Client: Which residue stands out at this site on S-ribosylhomocysteine lyase?

Consultant: A phenylalanine on one of the target's helices, against which side chains from the binder's second and third helices gather. The structures are computed, and every outcome reflects how a prediction model rates the variant's interface, so nothing here is measured.

Client: These are the sequences of the target and the 88-residue minibinder.

Target: MSKEVIVESFELDHTIVKAPYVRLIGEETGPKGDIISNYDIRLVQPNEDSIPTAGLHTIEHLLAKLIRTRIDGMIDCSPFGCRTGFHMIMWGRHTSAKIAAVIKDSLKEIAETTTWEDVPGTTIESCGNYKDHSLFSAKEWAKLILEQGISDDAFERHVI

Starting design: MSKLEQLREEFDEFKKKRGFEGLTKIQTINAYTDGAYMAAQKVYGGEISNDKIFDIVAEVFQWLIENADNPNLAEDMLQYLHSLLEQQ

In silico complex, binder last:
Amino acid sequence: MSKEVIVESFELDHTIVKAPYVRLIGEETGPKGDIISNYDIRLVQPNEDSIPTAGLHTIEHLLAKLIRTRIDGMIDCSPFGCRTGFHMIMWGRHTSAKIAAVIKDSLKEIAETTTWEDVPGTTIESCGNYKDHSLFSAKEWAKLILEQGISDDAFERHVI
Amino acid sequence: MSKLEQLREEFDEFKKKRGFEGLTKIQTINAYTDGAYMAAQKVYGGEISNDKIFDIVAEVFQWLIENADNPNLAEDMLQYLHSLLEQQ
Repeated sequence: MSKEVIVESFELDHTIVKAPYVRLIGEETGPKGDIISNYDIRLVQPNEDSIPTAGLHTIEHLLAKLIRTRIDGMIDCSPFGCRTGFHMIMWGRHTSAKIAAVIKDSLKEIAETTTWEDVPGTTIESCGNYKDHSLFSAKEWAKLILEQGISDDAFERHVI
Repeated sequence: MSKLEQLREEFDEFKKKRGFEGLTKIQTINAYTDGAYMAAQKVYGGEISNDKIFDIVAEVFQWLIENADNPNLAEDMLQYLHSLLEQQ
């Protein structure tokens, strides 16, 4: 018999969440006491929609910069394969409300201010699929997500 | 310089910066849409609100989906974009 493996994301019931939200997945303590926190940044309702790849890719590149200008300790922020959001890893503890506020402010900058020249990593040298970008799509989805409001809770809407 | 010529010039400049070689059909539609958006903002940004420009470019995106096989796609798109912006 194969070893039973438990993956946290597969234990979430995606039919009861109400996107957009930020959810603290968990915290891990390293051998010297450092804390790593893991977040589910769900931008579109699971199984109802997904962000097109070019828009999602451009949002990924922008968030890598914009989040780091707003909060210390970001390790990584990578899109889910299903294209409904991002998995974010942080040093330290941060409330879901604080992370939701950072995401809200970052998406607002994408929607309102960001130009093509602001998108990092758009060359063949700096990106693995540099042709797959769209600033307009990134802005379109940022506006939609902001109109719906970002909750600091996955199950009961507490829009921040 | 006419507004249409300014739009063409800004679109061509974006094309140089972004690079349009070797794109798939969908990637082409996305690149053209971004070029239209950037050009419209630069040429009309002081005259038409950002929200209105965004809505106009969303119409251009839909037009590109329907007309992606046109042999003169860039020029046809720029003339359509220009006509929509001038109606404001």

How do they fit together?

Consultant: That phenylalanine is the target's Phe136, met by the binder's Thr33, Tyr37, Phe54, Val57 and Ala58. The binder's first helix lies against target Trp116 and Glu117, and the loop after it runs alongside target Lys131. Each round changes the binder and is compared with the working design, the best one so far.

Client: The first round is p.Asp34Ile, in the second helix. How does it fare?

Consultant: It comes out far behind in the prediction. The binder's Asp34 rests against target Ser134 and Leu135 and hydrogen-bonds to the backbone of Leu135 and Phe136. Isoleucine's side chain cannot make such bonds, which may be why the model finds no reliable placement for this variant.

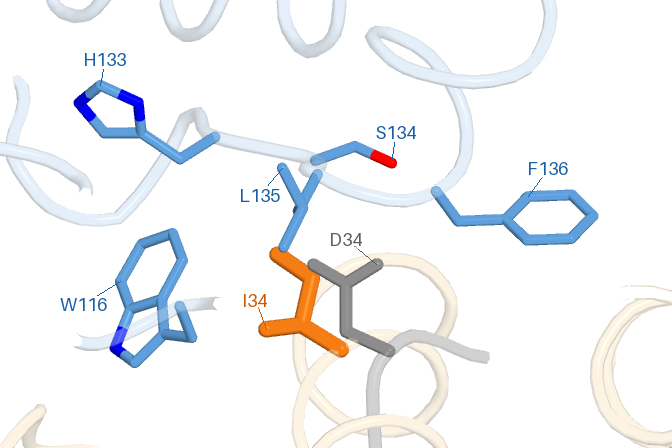
The p.Asp34Ile change near target Ser134, Leu135 and Phe136, with the old side chain gray, the new one orange and target residues blue. In every panel, a dashed line is a polar contact in that particular model; the text counts only contacts that most of the models share.

Client: What about p.Gly22Asp/p.Phe54Trp, in the loop and third helix?

Consultant: The calculation strongly disfavors the pair. Position 22 keeps its backbone hydrogen bond to target Lys131. Phe54 lies against target Phe136, Lys139, Glu140 and Lys143, whereas tryptophan misses Lys143. The larger ring may fit poorly, or the loop may need glycine's flexibility; the effects cannot be separated.

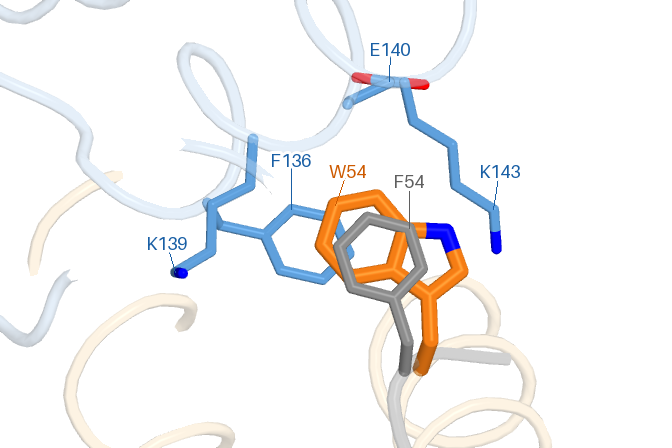
The p.Phe54Trp change with target Phe136, Lys139, Glu140 and Lys143.

Client: And p.Tyr37Trp, in the second helix?

Consultant: That comes out behind. Tryptophan keeps tyrosine's contacts with target Phe136 and Lys139 and also reaches Leu135, but the binder's Asp34 stops resting against Leu135. The bulkier ring may gain its contact at a neighbor's expense.

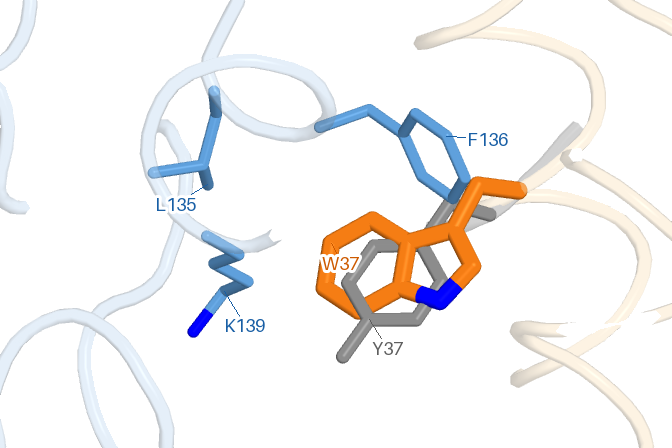
The p.Tyr37Trp change with target Leu135, Phe136 and Lys139.

Client: How does p.Asp51Val do, in the third helix?

Consultant: It is disfavored. Asp51 only grazes target Lys143, and valine makes no lasting contact. A negative charge near that lysine may help even without a stable salt bridge.

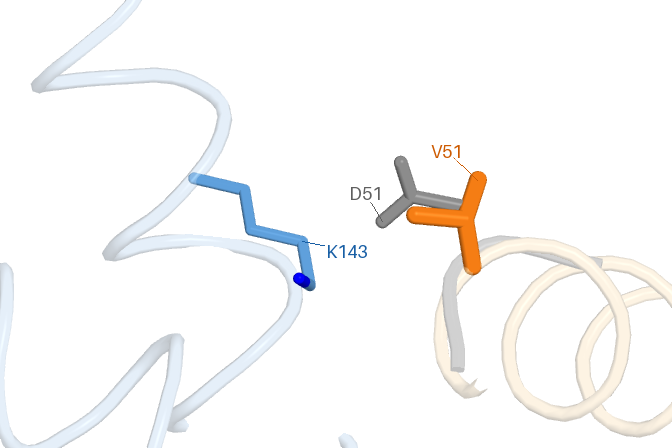
The p.Asp51Val change near target Lys143.

Client: Next is p.Gln27Leu, in the second helix.

Consultant: The prediction puts it behind. Leucine lies against target Lys131, as glutamine does, and also touches Asp132. A hydrocarbon side chain is plausibly a poorer partner for these charged residues.

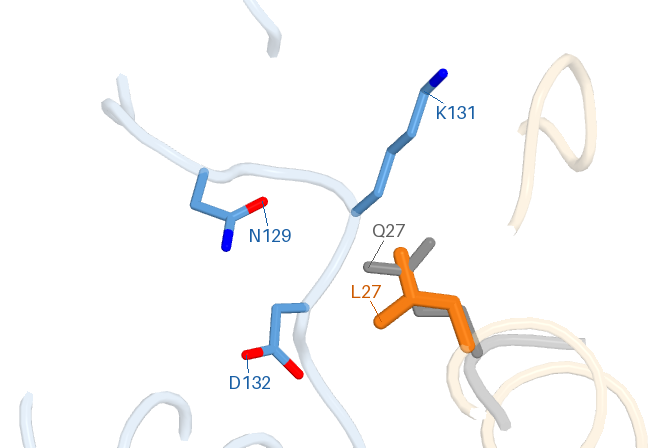
The p.Gln27Leu change with target Asn129, Lys131 and Asp132.

Client: What happens with p.Arg18Lys/p.Gln27Ala?

Consultant: Together they come out far behind. Arg18, in the binder's first helix, lies against target Trp116 and hydrogen-bonds to the backbone of Lys131 and His133. Lysine, lacking arginine's broad array of donors, loses the Lys131 bond. Ala27 scarcely reaches Lys131, and Asp34 loses touch with target Leu135. Either change could be responsible.

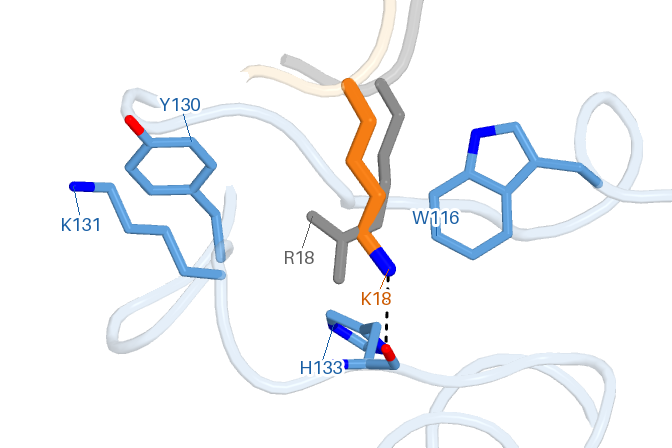
The p.Arg18Lys change with target Trp116, Tyr130, Lys131 and His133.

Client: And p.Phe20Asn/p.Ile65Glu, in the loop and third helix?

Consultant: This pair is favored by the calculation and enters the working design. Neither position holds a contact with the target before or after, so the contacts offer no explanation. Both changes replace hydrophobic side chains with polar ones, but neither can be credited alone.

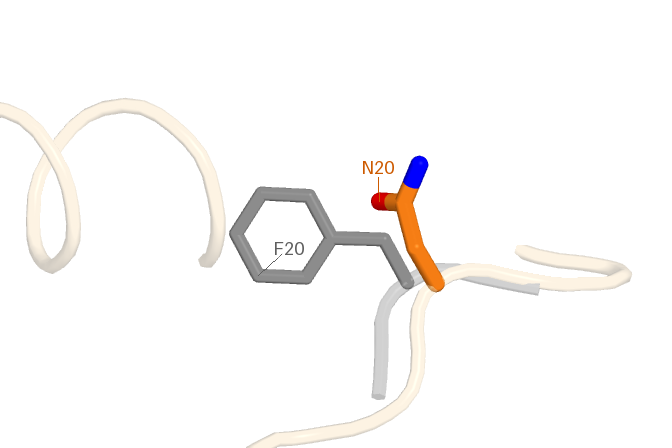
The p.Phe20Asn change, with no target residue close enough to be drawn.

Client: What does p.Asp34Ser do on that background?

Consultant: It comes out behind. Serine still hydrogen-bonds to the backbone of target Leu135 and now touches Trp116, but loses aspartate's bonds to Ser134 and the Phe136 backbone. The surroundings shift too. Binder Tyr37 trades Phe136 for Leu135 and Met38 gains contact with Trp116 and Glu117, while Lys17 loses its salt bridge to Glu117 and Arg18 its bond to the His133 backbone. This suggests that aspartate helps seat the whole interface.

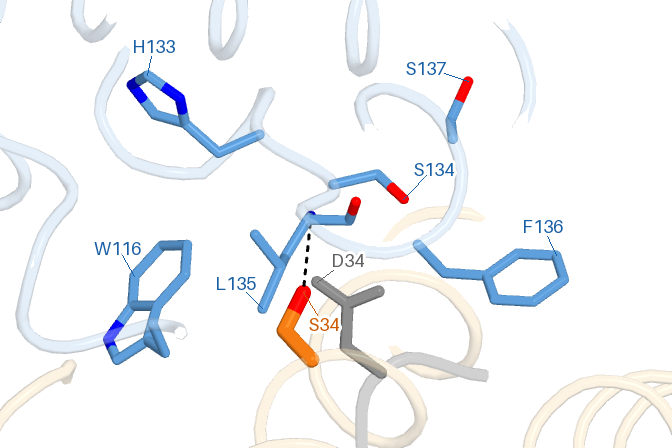
The p.Asp34Ser change with target Trp116, Ser134, Leu135 and Phe136.

Client: How about p.Gln27Glu?

Consultant: Glutamate comes out ahead and is carried forward. It lies against target Lys131 just as glutamine does. The likely advantage is a negative charge beside the lysine with almost no change in shape, although no salt bridge appears in the model.

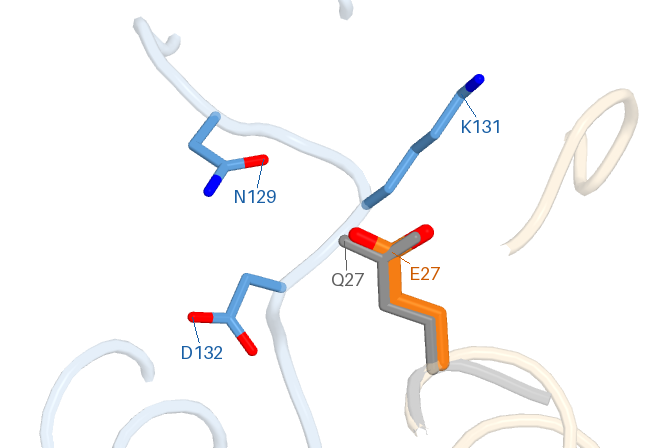
The p.Gln27Glu change with target Asn129, Lys131 and Asp132.

Client: Then p.Phe54Tyr?

Consultant: It is heavily disfavored. Tyrosine keeps target Phe136 and Lys143 but loses phenylalanine's contacts with Lys139 and Glu140. The added hydroxyl may force the ring out of a close fit, which would also be consistent with the earlier tryptophan variant.

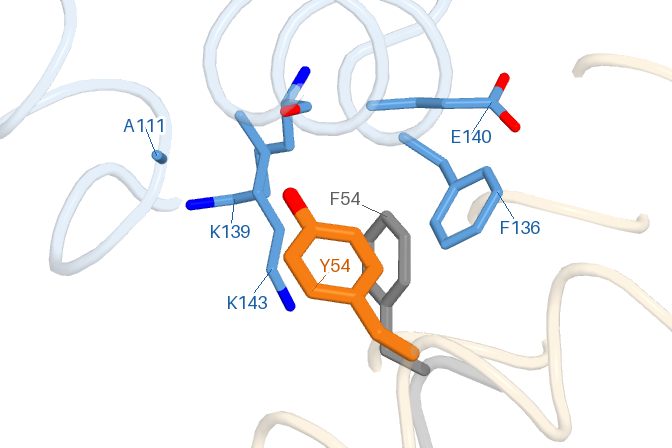
The p.Phe54Tyr change with target Phe136, Lys139, Glu140 and Lys143.

Client: Where does p.Arg18Glu/p.Tyr37Asp land?

Consultant: Far behind in the prediction. Glu18 still touches target Trp116 but cannot donate arginine's hydrogen bonds to the Lys131 and His133 backbone. Asp37 forms a salt bridge with target Lys139 while giving up Phe136. Also gone are the links from binder Lys17 to Glu117, Gly22 to Lys131 and Asp34 to Ser134. The new bridge apparently cannot offset these losses, which may stem from either change.

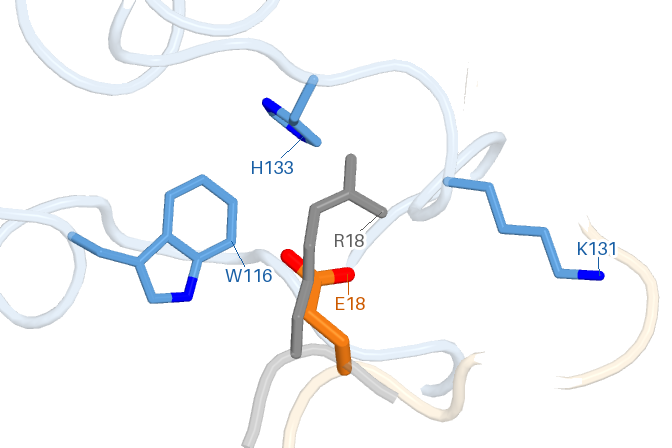
The p.Arg18Glu change with target Trp116, Lys131 and His133.

Client: And p.Leu23Ile, in the loop?

Consultant: The calculation disfavors it. Both side chains rest against target Lys131, so the contacts leave this unexplained. Isoleucine's branching next to the backbone might suit the loop less well.

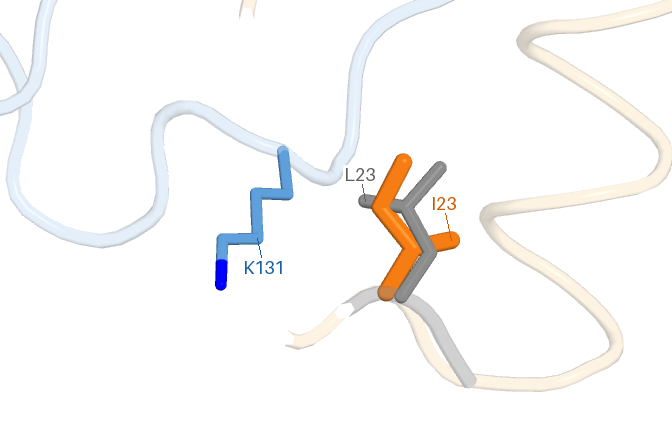
The p.Leu23Ile change beside target Lys131.

Client: What about p.Phe14Tyr, in the first helix?

Consultant: It falls far behind. Either ring lies against target Trp116, but with tyrosine the binder's Arg18 loses its hydrogen bond to the Lys131 backbone. The hydroxyl may disturb the packing that positions the arginine.

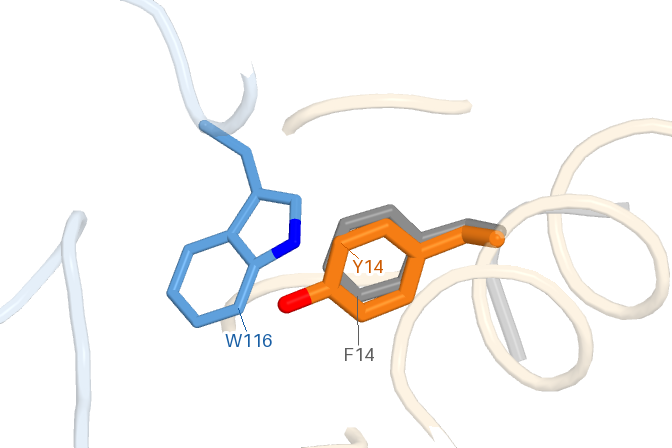
The p.Phe14Tyr change beside target Trp116.

Client: How does p.Asp34Thr compare?

Consultant: It is strongly disfavored. Threonine keeps the hydrogen bonds to the backbone of target Leu135 and Phe136, but no longer bonds to Ser134 or nestles against Ser134 and Leu135. Taken with serine and isoleucine, this suggests that the spot needs aspartate's charge and shape as well as a hydrogen-bond acceptor.

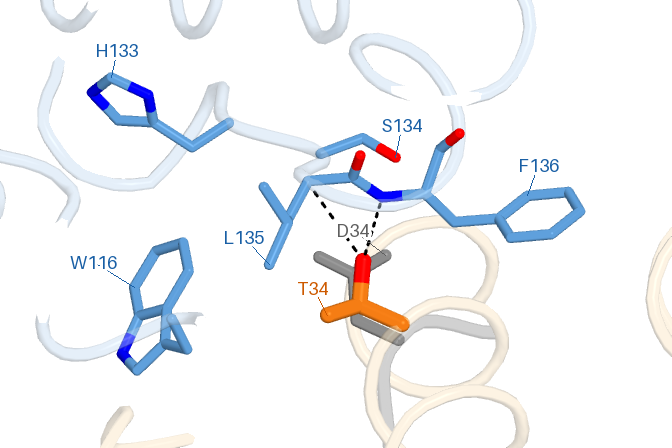
The p.Asp34Thr change with target Ser134, Leu135 and Phe136.

Client: And p.Phe61Lys, in the third helix?

Consultant: Lysine comes out ahead and joins the working design. Phe61 has no lasting contact with the target, while Lys61 lies against target Phe136 and forms a salt bridge with Glu140. A flexible hydrocarbon stem with a positive tip seems well matched to an aromatic ring beside an acid.

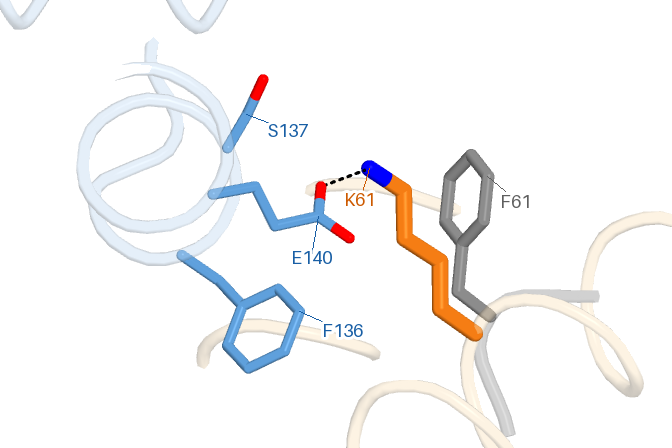
The p.Phe61Lys change with target Phe136, Ser137 and Glu140.

Client: What comes of p.Tyr37Glu/p.Lys61Arg?

Consultant: The pair is disfavored. Arg61 keeps lysine's contacts with target Phe136 and Glu140. Glu37 makes a salt bridge with Lys139 but leaves Phe136, and the links from binder Lys17 to Glu117 and Asp34 to Ser134 disappear. The contacts point toward the missing tyrosine ring, though arginine is not tested alone.

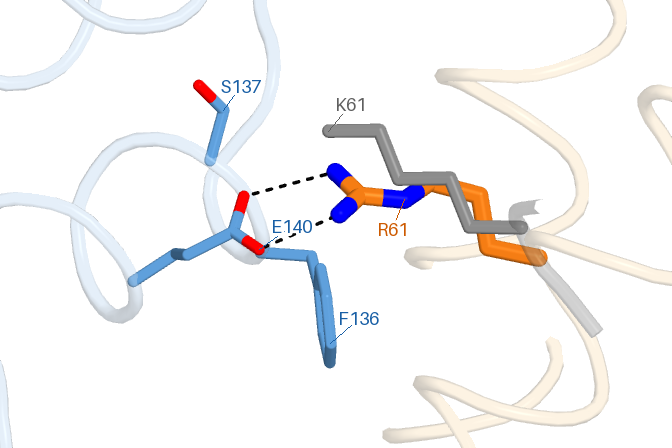
The p.Lys61Arg change with target Phe136, Ser137 and Glu140.

Client: And p.Lys61Tyr?

Consultant: It comes out behind. Lysine's contact with target Phe136 and its bridge to Glu140 both vanish. Like the original phenylalanine, tyrosine makes no lasting contact, suggesting that a rigid, uncharged ring is poorly suited here.

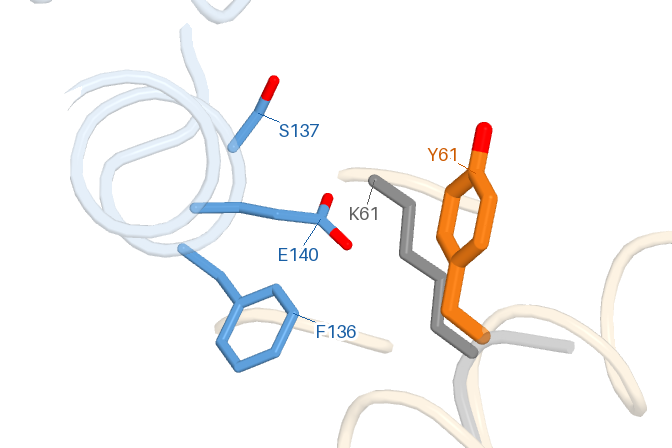
The p.Lys61Tyr change with target Phe136, Ser137 and Glu140.

Client: How does p.Glu27Tyr fare?

Consultant: The calculation disfavors it by a wide margin. Tyrosine keeps target Lys131, adds Asp132 and hydrogen-bonds to Asn129, but the negative charge is gone and the ring may be too bulky. As with leucine here, touching more of the target does not bring a better prediction.

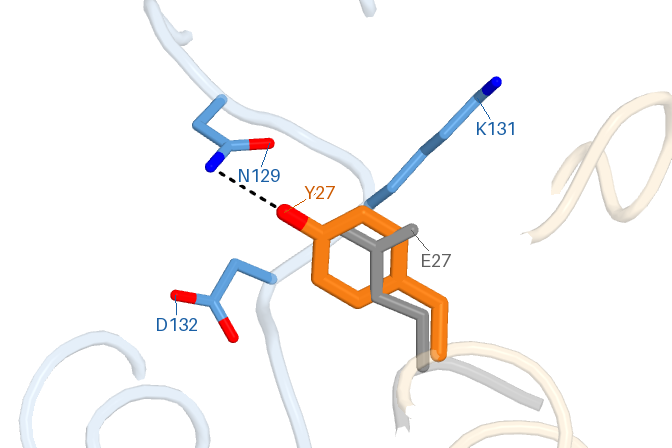
The p.Glu27Tyr change with target Asn129, Lys131 and Asp132.

Client: Which design is best overall?

Consultant: The one carrying p.Phe20Asn/p.Gln27Glu/p.Phe61Lys/p.Ile65Glu. It comes out far ahead of the starting design in the prediction, with a confidently modelled interface, though whether it really binds is unknown.

Final design: MSKLEQLREEFDEFKKKRGNEGLTKIETINAYTDGAYMAAQKVYGGEISNDKIFDIVAEVKQWLEENADNPNLAEDMLQYLHSLLEQQ

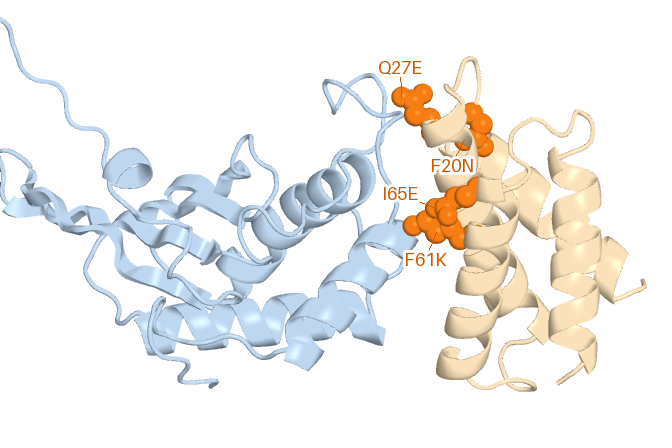
The whole final complex, with the target pale blue, the binder pale orange and the side chains that differ from the start as orange spheres.

Client: So what does this target want from a binder?

Consultant: The predictions favor aspartate at binder position 34, bonding to target Ser134 and the backbone of Leu135 and Phe136. Around Phe136 they favor Tyr37 and Phe54, alongside the untested Thr33, Val57 and Ala58, with Lys61 reaching across to target Glu140.

At target Trp116 they favor the binder's Phe14 and apparently Arg18, which also bonds to the target loop's backbone but is only ever changed together with another position. Binder Lys17 pairs with Glu117 nearby. Target Lys131 is best served by Leu23 and Glu27, with backbone bonds from Glu21 and Gly22. Keeping Asp51 near target Lys143 is favored, as is the polar pair Asn20 and Glu65 away from the contacts.

The predictions argue against replacing Asp34, adding a hydroxyl to Phe14 or Phe54, enlarging the ring at 37, or placing leucine or tyrosine at 27 or an aromatic ring at 61. Variants that trade Tyr37 for an acid also fall behind, despite a new salt bridge. The gains in predicted binding come from leaving the central contacts intact and, where the contacts suggest a reason, matching the target's charges at their edges.